Stepwise substitutions in a minibinder against a Catellatospora homeodomain-like domain-containing protein

Target sequence: MTVASDREKIADLLSAVEELEDIARTLDDERRARLLRVARQWLATCEPIRPVIAAELLDLSEPTIREWARTGIFAIVEVNRQPRLEPRRFHEVWHLVRELRAAGQTRGLLDAVWRFLEDTALLERDDVRESLAQMRRGEGRAIDTGELLARTRRSGS

Starting binder, 64 residues: MKKREIRKKVKREFVKFIVYAVEKGYEILDISWERDEDKVEGTLEYKDPNGDKYTITLEYDYED

The predicted pose of the binder on its target:
């Protein structure tokens, strides 16, 4: 599959998920929870995202995507010994970047995204926030991002 | 009809059915979305309130 075709496939899926999320906001609590679960199920069928495609979708350079991955903002999934971005976390970051840019943020996006992630965790109860932070760090970042990228560059060595 | 317009139409109908299924209280068991240069296909497996399972596939092959 070509990079351009793969990018369009992922963009279509993200657009569909976003539409389901928008519709869910108009539903009662029970229906909203069910539709959001379907949206997550659909998003979960997305293949792990190649860094070059993530760069195109976020309008960032591929080196910038790799830097962001190194900081732990993205969850990394290894496919054929190549690091890919986990789609659910990518989708969250994608929304944040779009919102930040719509608000006029053009510099320091990395720091801004990180601050929003931290602020969101701080808005929750301490025990819930800590549990979620541990899940995002430990469970979604079980692989050392920098070590994985270094292993990938040394592939076959 | 161009591939992009076809994909949009199939995606729109697929989303509409998913929302309909959720509104009706169907249980969504599996969802898949496939597209490539030759076709677009959305498949939903669901269970109605009586426990009967159904699969619906919306697809279009681009080539004539």
């Amino acid at each position: 599959m070509t990079v351009a075709s793969d990018r369009e496939k992922i963009a279509d899926l993200l657009s569909a998920v976003e539409e389901l999320e928008d519709i869910a906001r108009t539903l009662d609590d029970e229906r909203r929870a069910r539709l959001l679960r379907v949206a997550r199920q659909w998003l979960a069928t997305c293949e792990p995202i190649r860094p070059v495609i993530a760069a195109e979708l976020l309008d960032l350079s591929e080196p910038t995507i790799r830097e962001w991955a190194r900081t732990g903002i993205f969850a990394i999934v290894e496919v054929n010994r190549q690091p890919r971005l986990e789609p659910r976390r990518f989708h969250e970051v994608w929304h944040l970047v779009r919102e930040l840019r719509a608000a006029g943020q053009t510099r320091g996006l990395l720091d801004a995204v990180w601050r929003f992630l931290e602020d969101t965790a701080l808005l929750e109860r301490d025990d819930v926030r800590e549990s979620l932070a541990q899940m995002r760090r430990g469970e979604g970042r079980a692989i050392d991002t920098g070590e994985l990228l270094a292993r990938t560059r040394r592939s076959g060595s | 009809m161009k591939k992009r317009e076809i994909r949009k139409k199939v995606k729109r109908e697929f989303v509409k059915f998913i929302v309909y299924a959720v509104e009706k209280g169907y249980e969504i068991l599996d969802i898949s979305w496939e597209r490539d240069e030759d076709k677009v296909e959305g498949t939903l497996e669901y269970k109605d309130p009586n426990g009967d399972k159904y699969t619906i596939t919306l697809e279009y092959d681009y080539e004539d």

The target site was largely helical. It combined a charged patch (E8, K9, D12), a mostly nonpolar surface (L13, A16, L20, I23, L35, V38, W42) and neighbouring residues including E19, L27, R31, R34 and Q41. The binder faced it with its first helix and first strand. Nothing was measured: every structure and binding outcome here is a computational prediction. Each step was applied to, and compared with, the current lead, initially the starting binder.

Step 1 introduced F14R+E23L into the binder helix, where F14 had packed on target W42 and E23 had grazed target L27 and R31. Predicted affinity decreased sharply. The variant could not be placed reliably on the target. Replacing an aromatic partner of tryptophan with a charged side chain was a plausible cause, although the substitutions were not separated.

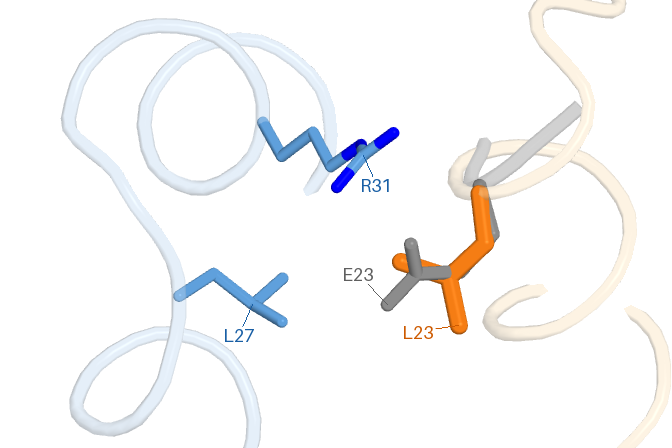
E23L beside target L27 and R31, with the old side chain gray, the new one orange and target residues blue. Dashes in these pictures mark polar contacts in a single prediction; the text follows the consensus of the predictions, so the two can differ.

Step 2 tested R7Y+L29H. Helix residue R7 had formed a salt bridge with target E8, and strand residue L29 had lightly touched target Q41. Predicted binding was about the same, and the pair was dropped. Y7 packed on target D12, and the H29 backbone hydrogen-bonded to Q41. Binder R4 took up a salt bridge with E8, perhaps compensating for the lost arginine.

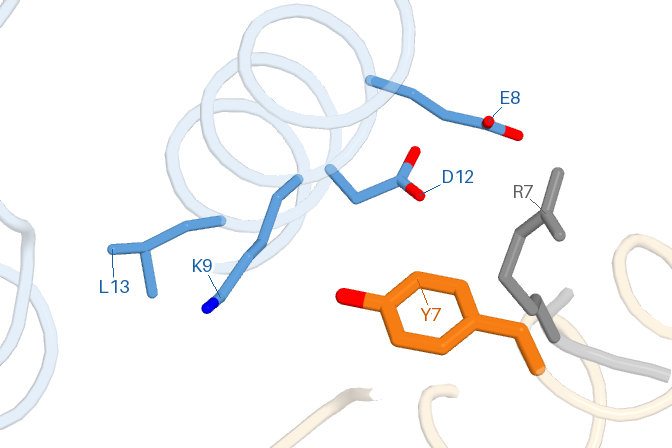
R7Y with target E8, K9, D12 and L13.

Step 3 combined K11L+E23L. Helix residue K11 had hydrogen-bonded to target S15 and packed on target A16, while E23 lay at the margin of the site. The modelled interface improved, and this variant became the current lead. L11 packed on target D12 and W42, L23 on target L27, and binder V15 on A16, although binder R35 lost its salt bridge with D12. Added nonpolar packing probably helped, but neither leucine could be credited alone. The tolerance of E23L here pointed to F14R as the liability in step 1.

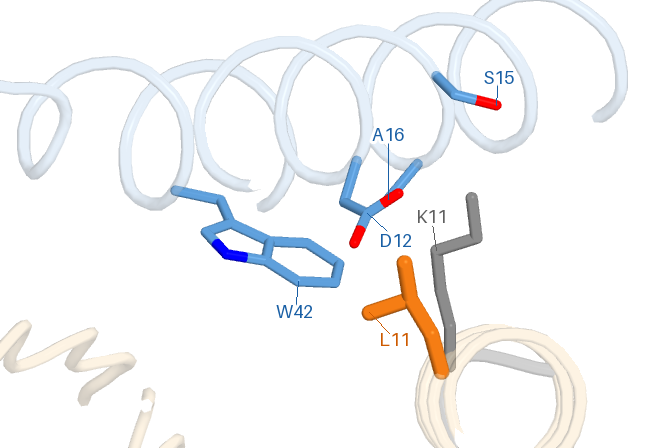
K11L with target D12, S15, A16 and W42.

In step 4, E37Q neutralized a binder loop residue that had only brushed target M1, S5 and K9. Predicted affinity was essentially unchanged, and the lead stood. Q37 made no persistent contact, suggesting that this peripheral charge mattered little.

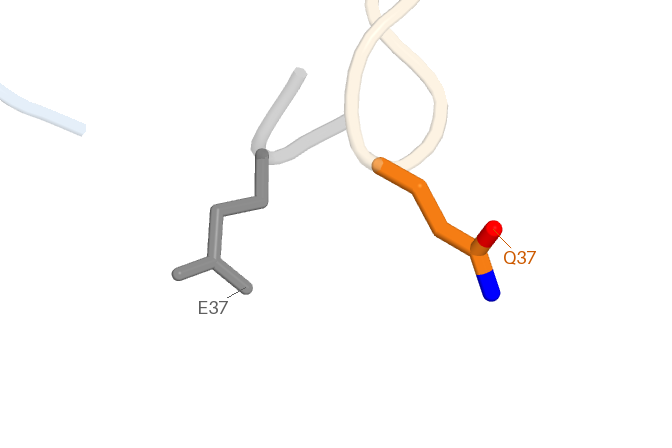
E37Q, with the old binder overlaid on the new pose and no target residue near enough to draw.

Step 5 paired L11P+D36Y. L11 had packed on target D12 and W42, and the backbone of strand residue D36 had hydrogen-bonded to target K9. The pair was predicted to destabilize the complex and was discarded. Neither new residue held a contact, the pose shifted, and binder L23 and W33 lost their packing on target L27 and W42, respectively. Proline lacks a backbone amide hydrogen and may have distorted the helix.

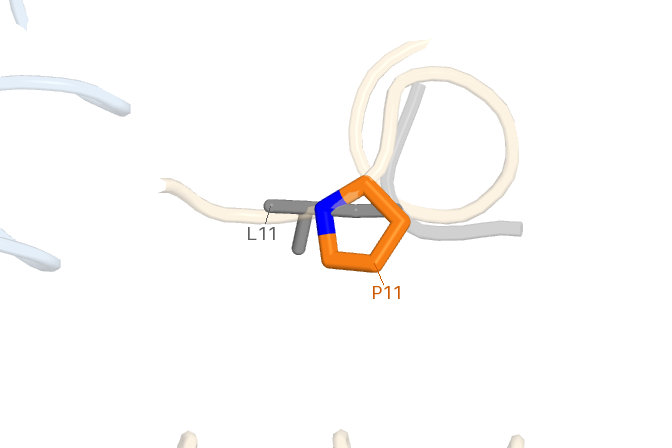
L11P, with the old binder overlaid on the new pose and no target residue close enough to show.

Step 6 made L11N+V15L, exchanging the same leucine together with a helix valine that had packed on target A16, E19, L20 and W42. The variant was predicted to bind worse and was set aside. L15 kept the valine's partners, but N11 retained only W42, and in the shifted pose binder V19 left target L35. Either polarity at position 11 or extra bulk at position 15 could have been responsible.

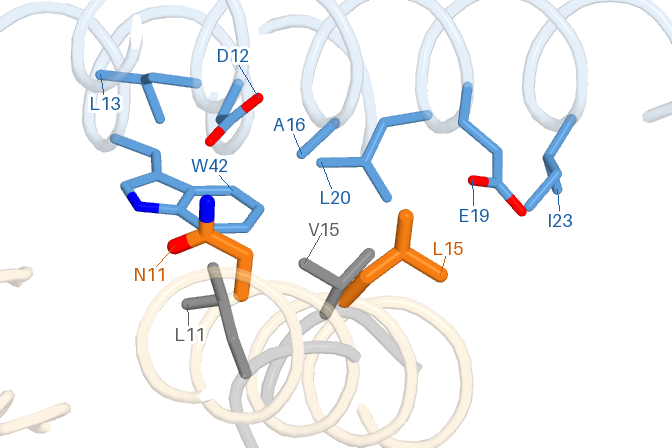
L11N+V15L with target D12, L13, A16, E19, L20, I23 and W42, the old binder overlaid on the new pose.

In step 7, R4P+I31L replaced a helix arginine that had skimmed target E8 and a strand isoleucine that had packed on target W42. The modelled interface was comparable, so the lead remained. P4 had no lasting contact, and L31 still packed on W42. An aliphatic side chain of equal size apparently sufficed there.

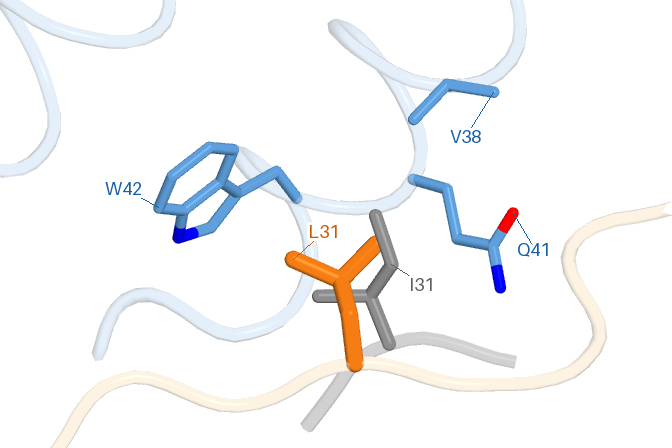
I31L with target V38, Q41 and W42.

Step 8 applied L11S+V40N. L11 had rested against target D12 and W42, and V40, in the second strand, against target K9. Predicted affinity decreased, and neither substitution was kept. S11 only grazed D12, and N40 made no steady contact. Both exchanged a nonpolar side chain for a polar one, and the lost packing probably explained the decline.

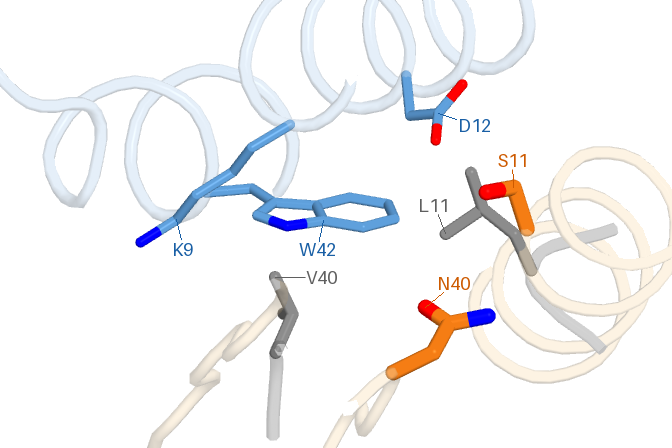
L11S+V40N with target K9, D12 and W42.

Step 9 examined V15H+Y62E. V15 had sat among target A16, E19, L20 and W42, while loop residue Y62 had packed on target E8 and K9 and hydrogen-bonded to D12 and the K9 backbone. The variant was predicted to bind far worse and was dropped. No reliable binding pose emerged. Histidine may have been too large and polar for the valine's place, and glutamate may have been repelled by E8 and D12.

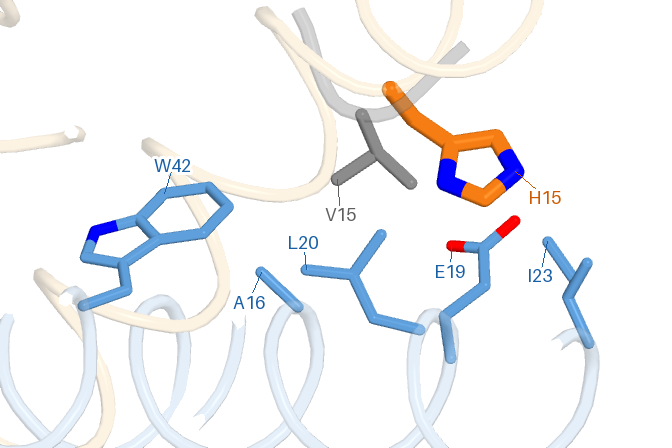
V15H with target A16, E19, L20, I23 and W42, the variant overlaid on the earlier design's pose.

Step 10 placed I28D+I31W in the first strand, where I28 had packed on target V38 and I31 on target W42. The modelled interface deteriorated severely, and the lead stood. D28 lost its target contact. W31 packed on W42 and formed a backbone hydrogen bond to target Q41, but binder W33 lost W42 and binder L23 lost target L27. A charge facing V38, crowding around W42, or both were likely causes.

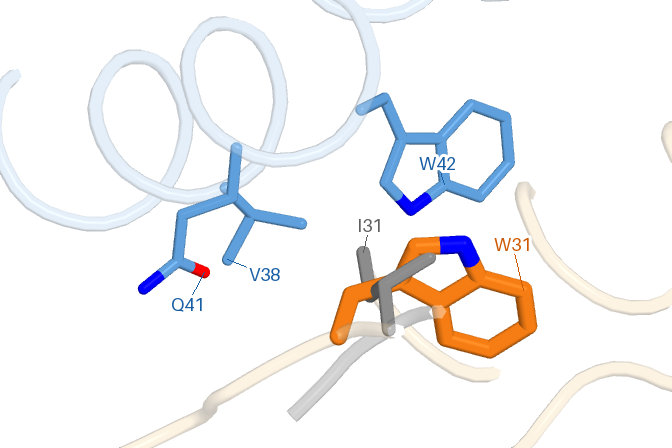
I31W with target V38, Q41 and W42.

In step 11, E37G removed the loop side chain that had brushed target M1, S5 and K9. Predicted binding hardly changed, and the substitution was not adopted. G37 held no contact, which agreed with step 4 in suggesting that the glutamate was dispensable.

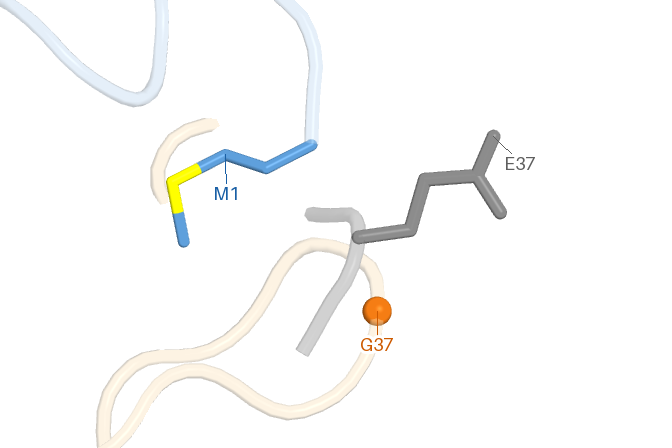
E37G near target M1.

Step 12 introduced K2T at the binder's N-terminal loop, where K2 had no persistent target contact. The substitution was predicted to stabilize the complex and was carried into the current lead. T2 also stayed clear of the target, but the pose shifted and binder R35 gained a hydrogen bond to target S5. Any effect was presumably indirect, as the residue's own contacts did not explain it.

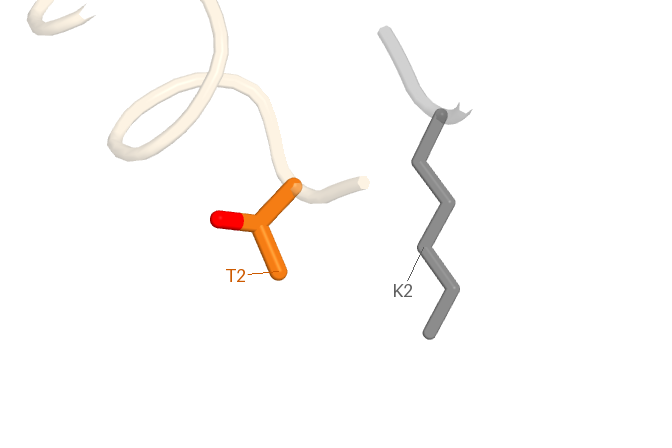
K2T, with the old binder overlaid on the new pose and no target residue within drawing range.

Step 13 tested L11H+F17W in the helix. L11 had by then packed on target D12, A16 and W42, whereas F17 had no steady contact. Predicted affinity fell steeply, and the pair was rejected. H11 packed on D12 and A16 and hydrogen-bonded to the D12 backbone but lost W42, and W17 gained nothing. As the pose shifted, binder R7 lost its salt bridge with D12 and binder V19 left target L35. Position 11 again seemed to favor an aliphatic side chain, though every replacement of its leucine had come with a second substitution.

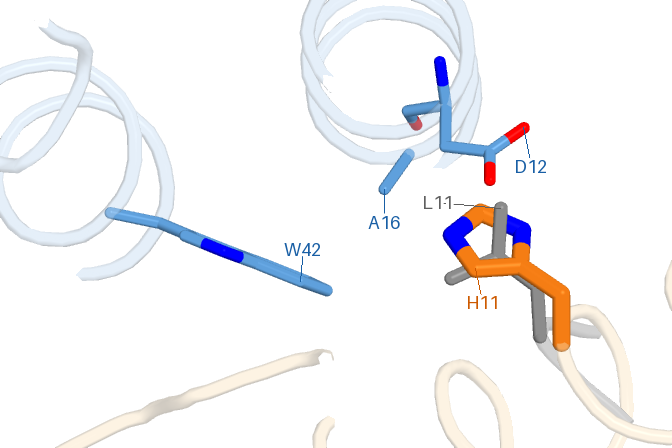
L11H with target D12, A16 and W42.

In step 14, I31V alone shortened the strand residue that had packed on target W42. The variant was predicted to bind worse and was not retained. V31 still reached W42, but the pose moved: binder V22 and L23 lost packing on target R34 and R31, respectively, and the I28 backbone lost a hydrogen bond to target Q41. Since leucine had been tolerated, the larger side chain may have helped set the binder's position.

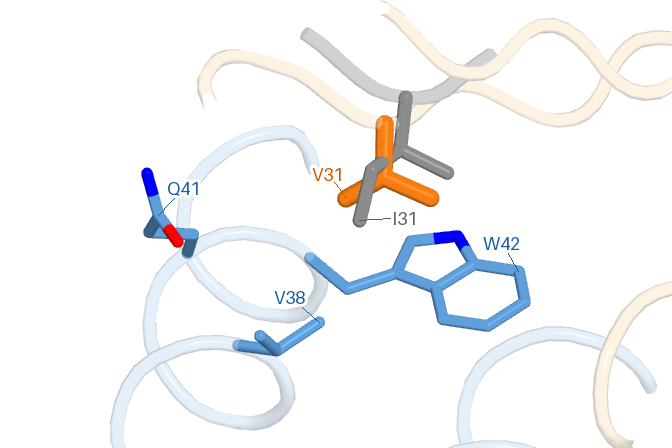
I31V with target V38, Q41 and W42.

Step 15 combined I31V+D52E, changing that same partner of target W42 and a third-strand aspartate with no steady contact. The modelled interface deteriorated, leaving the lead in place. V31 kept W42 and E52 made no contact, while the shifted binder lost hydrogen bonds from V22, I28 and R35 to target R34, Q41 and S5, respectively. Given step 14, I31V was probably enough to account for this.

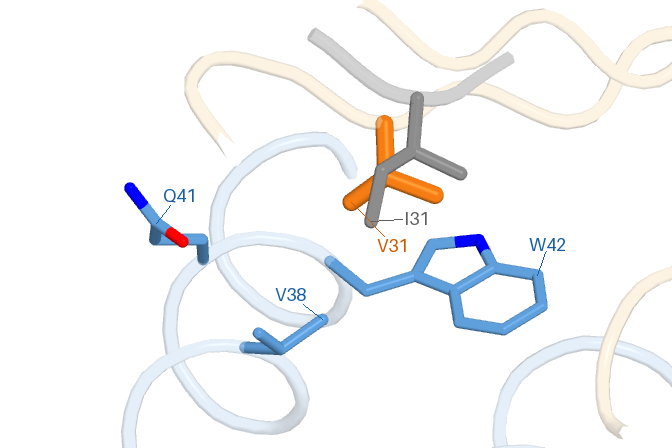
I31V, from the I31V+D52E variant, with target V38, Q41 and W42.

Step 16 made E45I+Y54L in the second and third strands, where neither residue had consistently touched the target. Predicted affinity remained similar, and the pair was not kept. Neither replacement formed a steady contact, so these positions appeared to lie outside the interface.

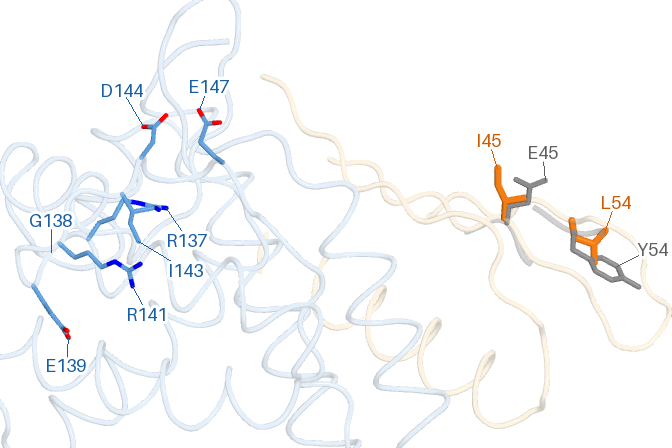
E45I+Y54L with target R137, G138, E139, R141, I143, D144 and E147.

Step 17 tried I28L+I56V. I28 had packed on target V38 and hydrogen-bonded through its backbone to target Q41, while I56, in the third strand, had no lasting contact. The pair was predicted to destabilize the complex and was discarded. L28 kept V38 but lost the hydrogen bond, and V56 remained unengaged. Beta-branched isoleucine may have held the strand better, although an effect of I56V on the binder's fold could not be excluded.

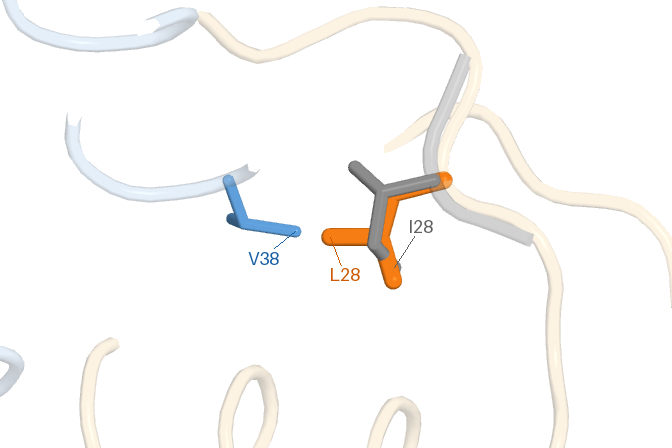
I28L with target V38, the old binder overlaid on the new pose.

Step 18 introduced S32R+R35E into the first strand. S32 had no steady contact, while R35 had hydrogen-bonded to target S5 and formed packing and a salt bridge with target E8. Predicted affinity increased, and the variant became the current lead. R32 made no persistent contact, and E35 packed on target K9. In the shifted pose, binder R4 formed a salt bridge with E8 and packed on target D12, while binder R7 released E8 and V22 lost target R34. Rearranged charge pairing may have suited this mixed patch, but neither substitution was tested alone.

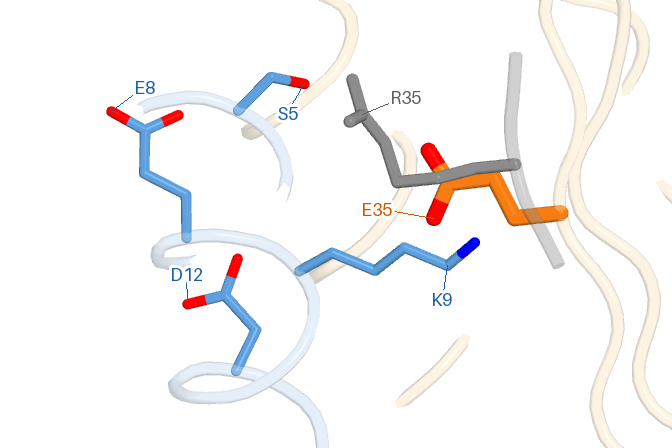
R35E with target S5, E8, K9 and D12.

Step 19 applied K3R+G25D. Helix residue K3 had no steady contact, and loop residue G25 had just reached target R34. The modelled interface was neither better nor worse, and the lead stood. R3 remained unengaged, while D25 formed salt bridges with target R31 and R34. Binder L23 and W33 lost packing on target L27 and L13, respectively, which may have offset those bridges.

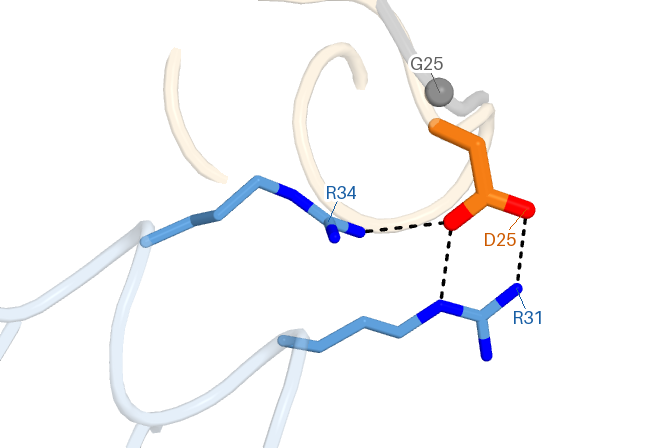
G25D with target R31 and R34.

The best design came from step 18 and carried K2T+K11L+E23L+S32R+R35E. It had a confidently modelled interface and was predicted to bind far better than the starting binder.

Final sequence: MTKREIRKKVLREFVKFIVYAVLKGYEILDIRWEEDEDKVEGTLEYKDPNGDKYTITLEYDYED

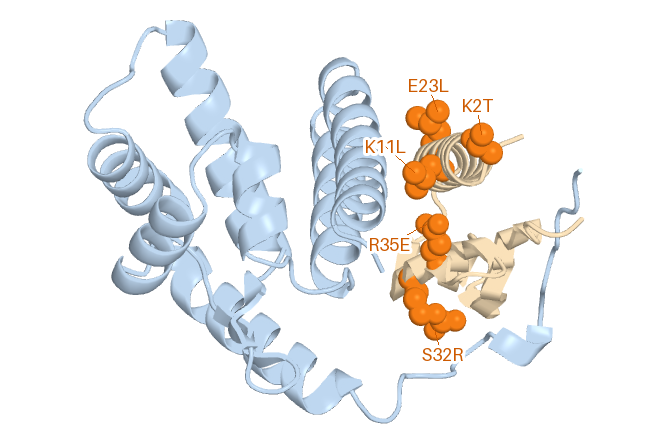
The final complex, with the target pale blue, the binder pale orange and side chains that differ from the start as orange spheres.

Overall, the predictions favored a nonpolar binder face around target W42, formed by L11, F14, V15 and I18 from the helix and I31 and W33 from the strand. The preferred pattern was leucine at position 11, aromatic residues at 14 and 33, compact valine at 15, and isoleucine or leucine at 31. Binder V19, V22 and L23 extended the packing over target I23, L35, R31 and L27, and I28 covered target V38. At the charged end, the favored design placed R4 against target E8 and D12, R7 against D12, and E35 beside target K9.

The predictions argued against shortening position 31 to valine and, on the evidence of paired substitutions, against proline at 11 and polar or charged residues at 11, 14, 15 and 28. Changes at binder positions 37, 45 and 54 made little difference, and new salt bridges at the edge brought no predicted gain when nonpolar packing was lost along with them.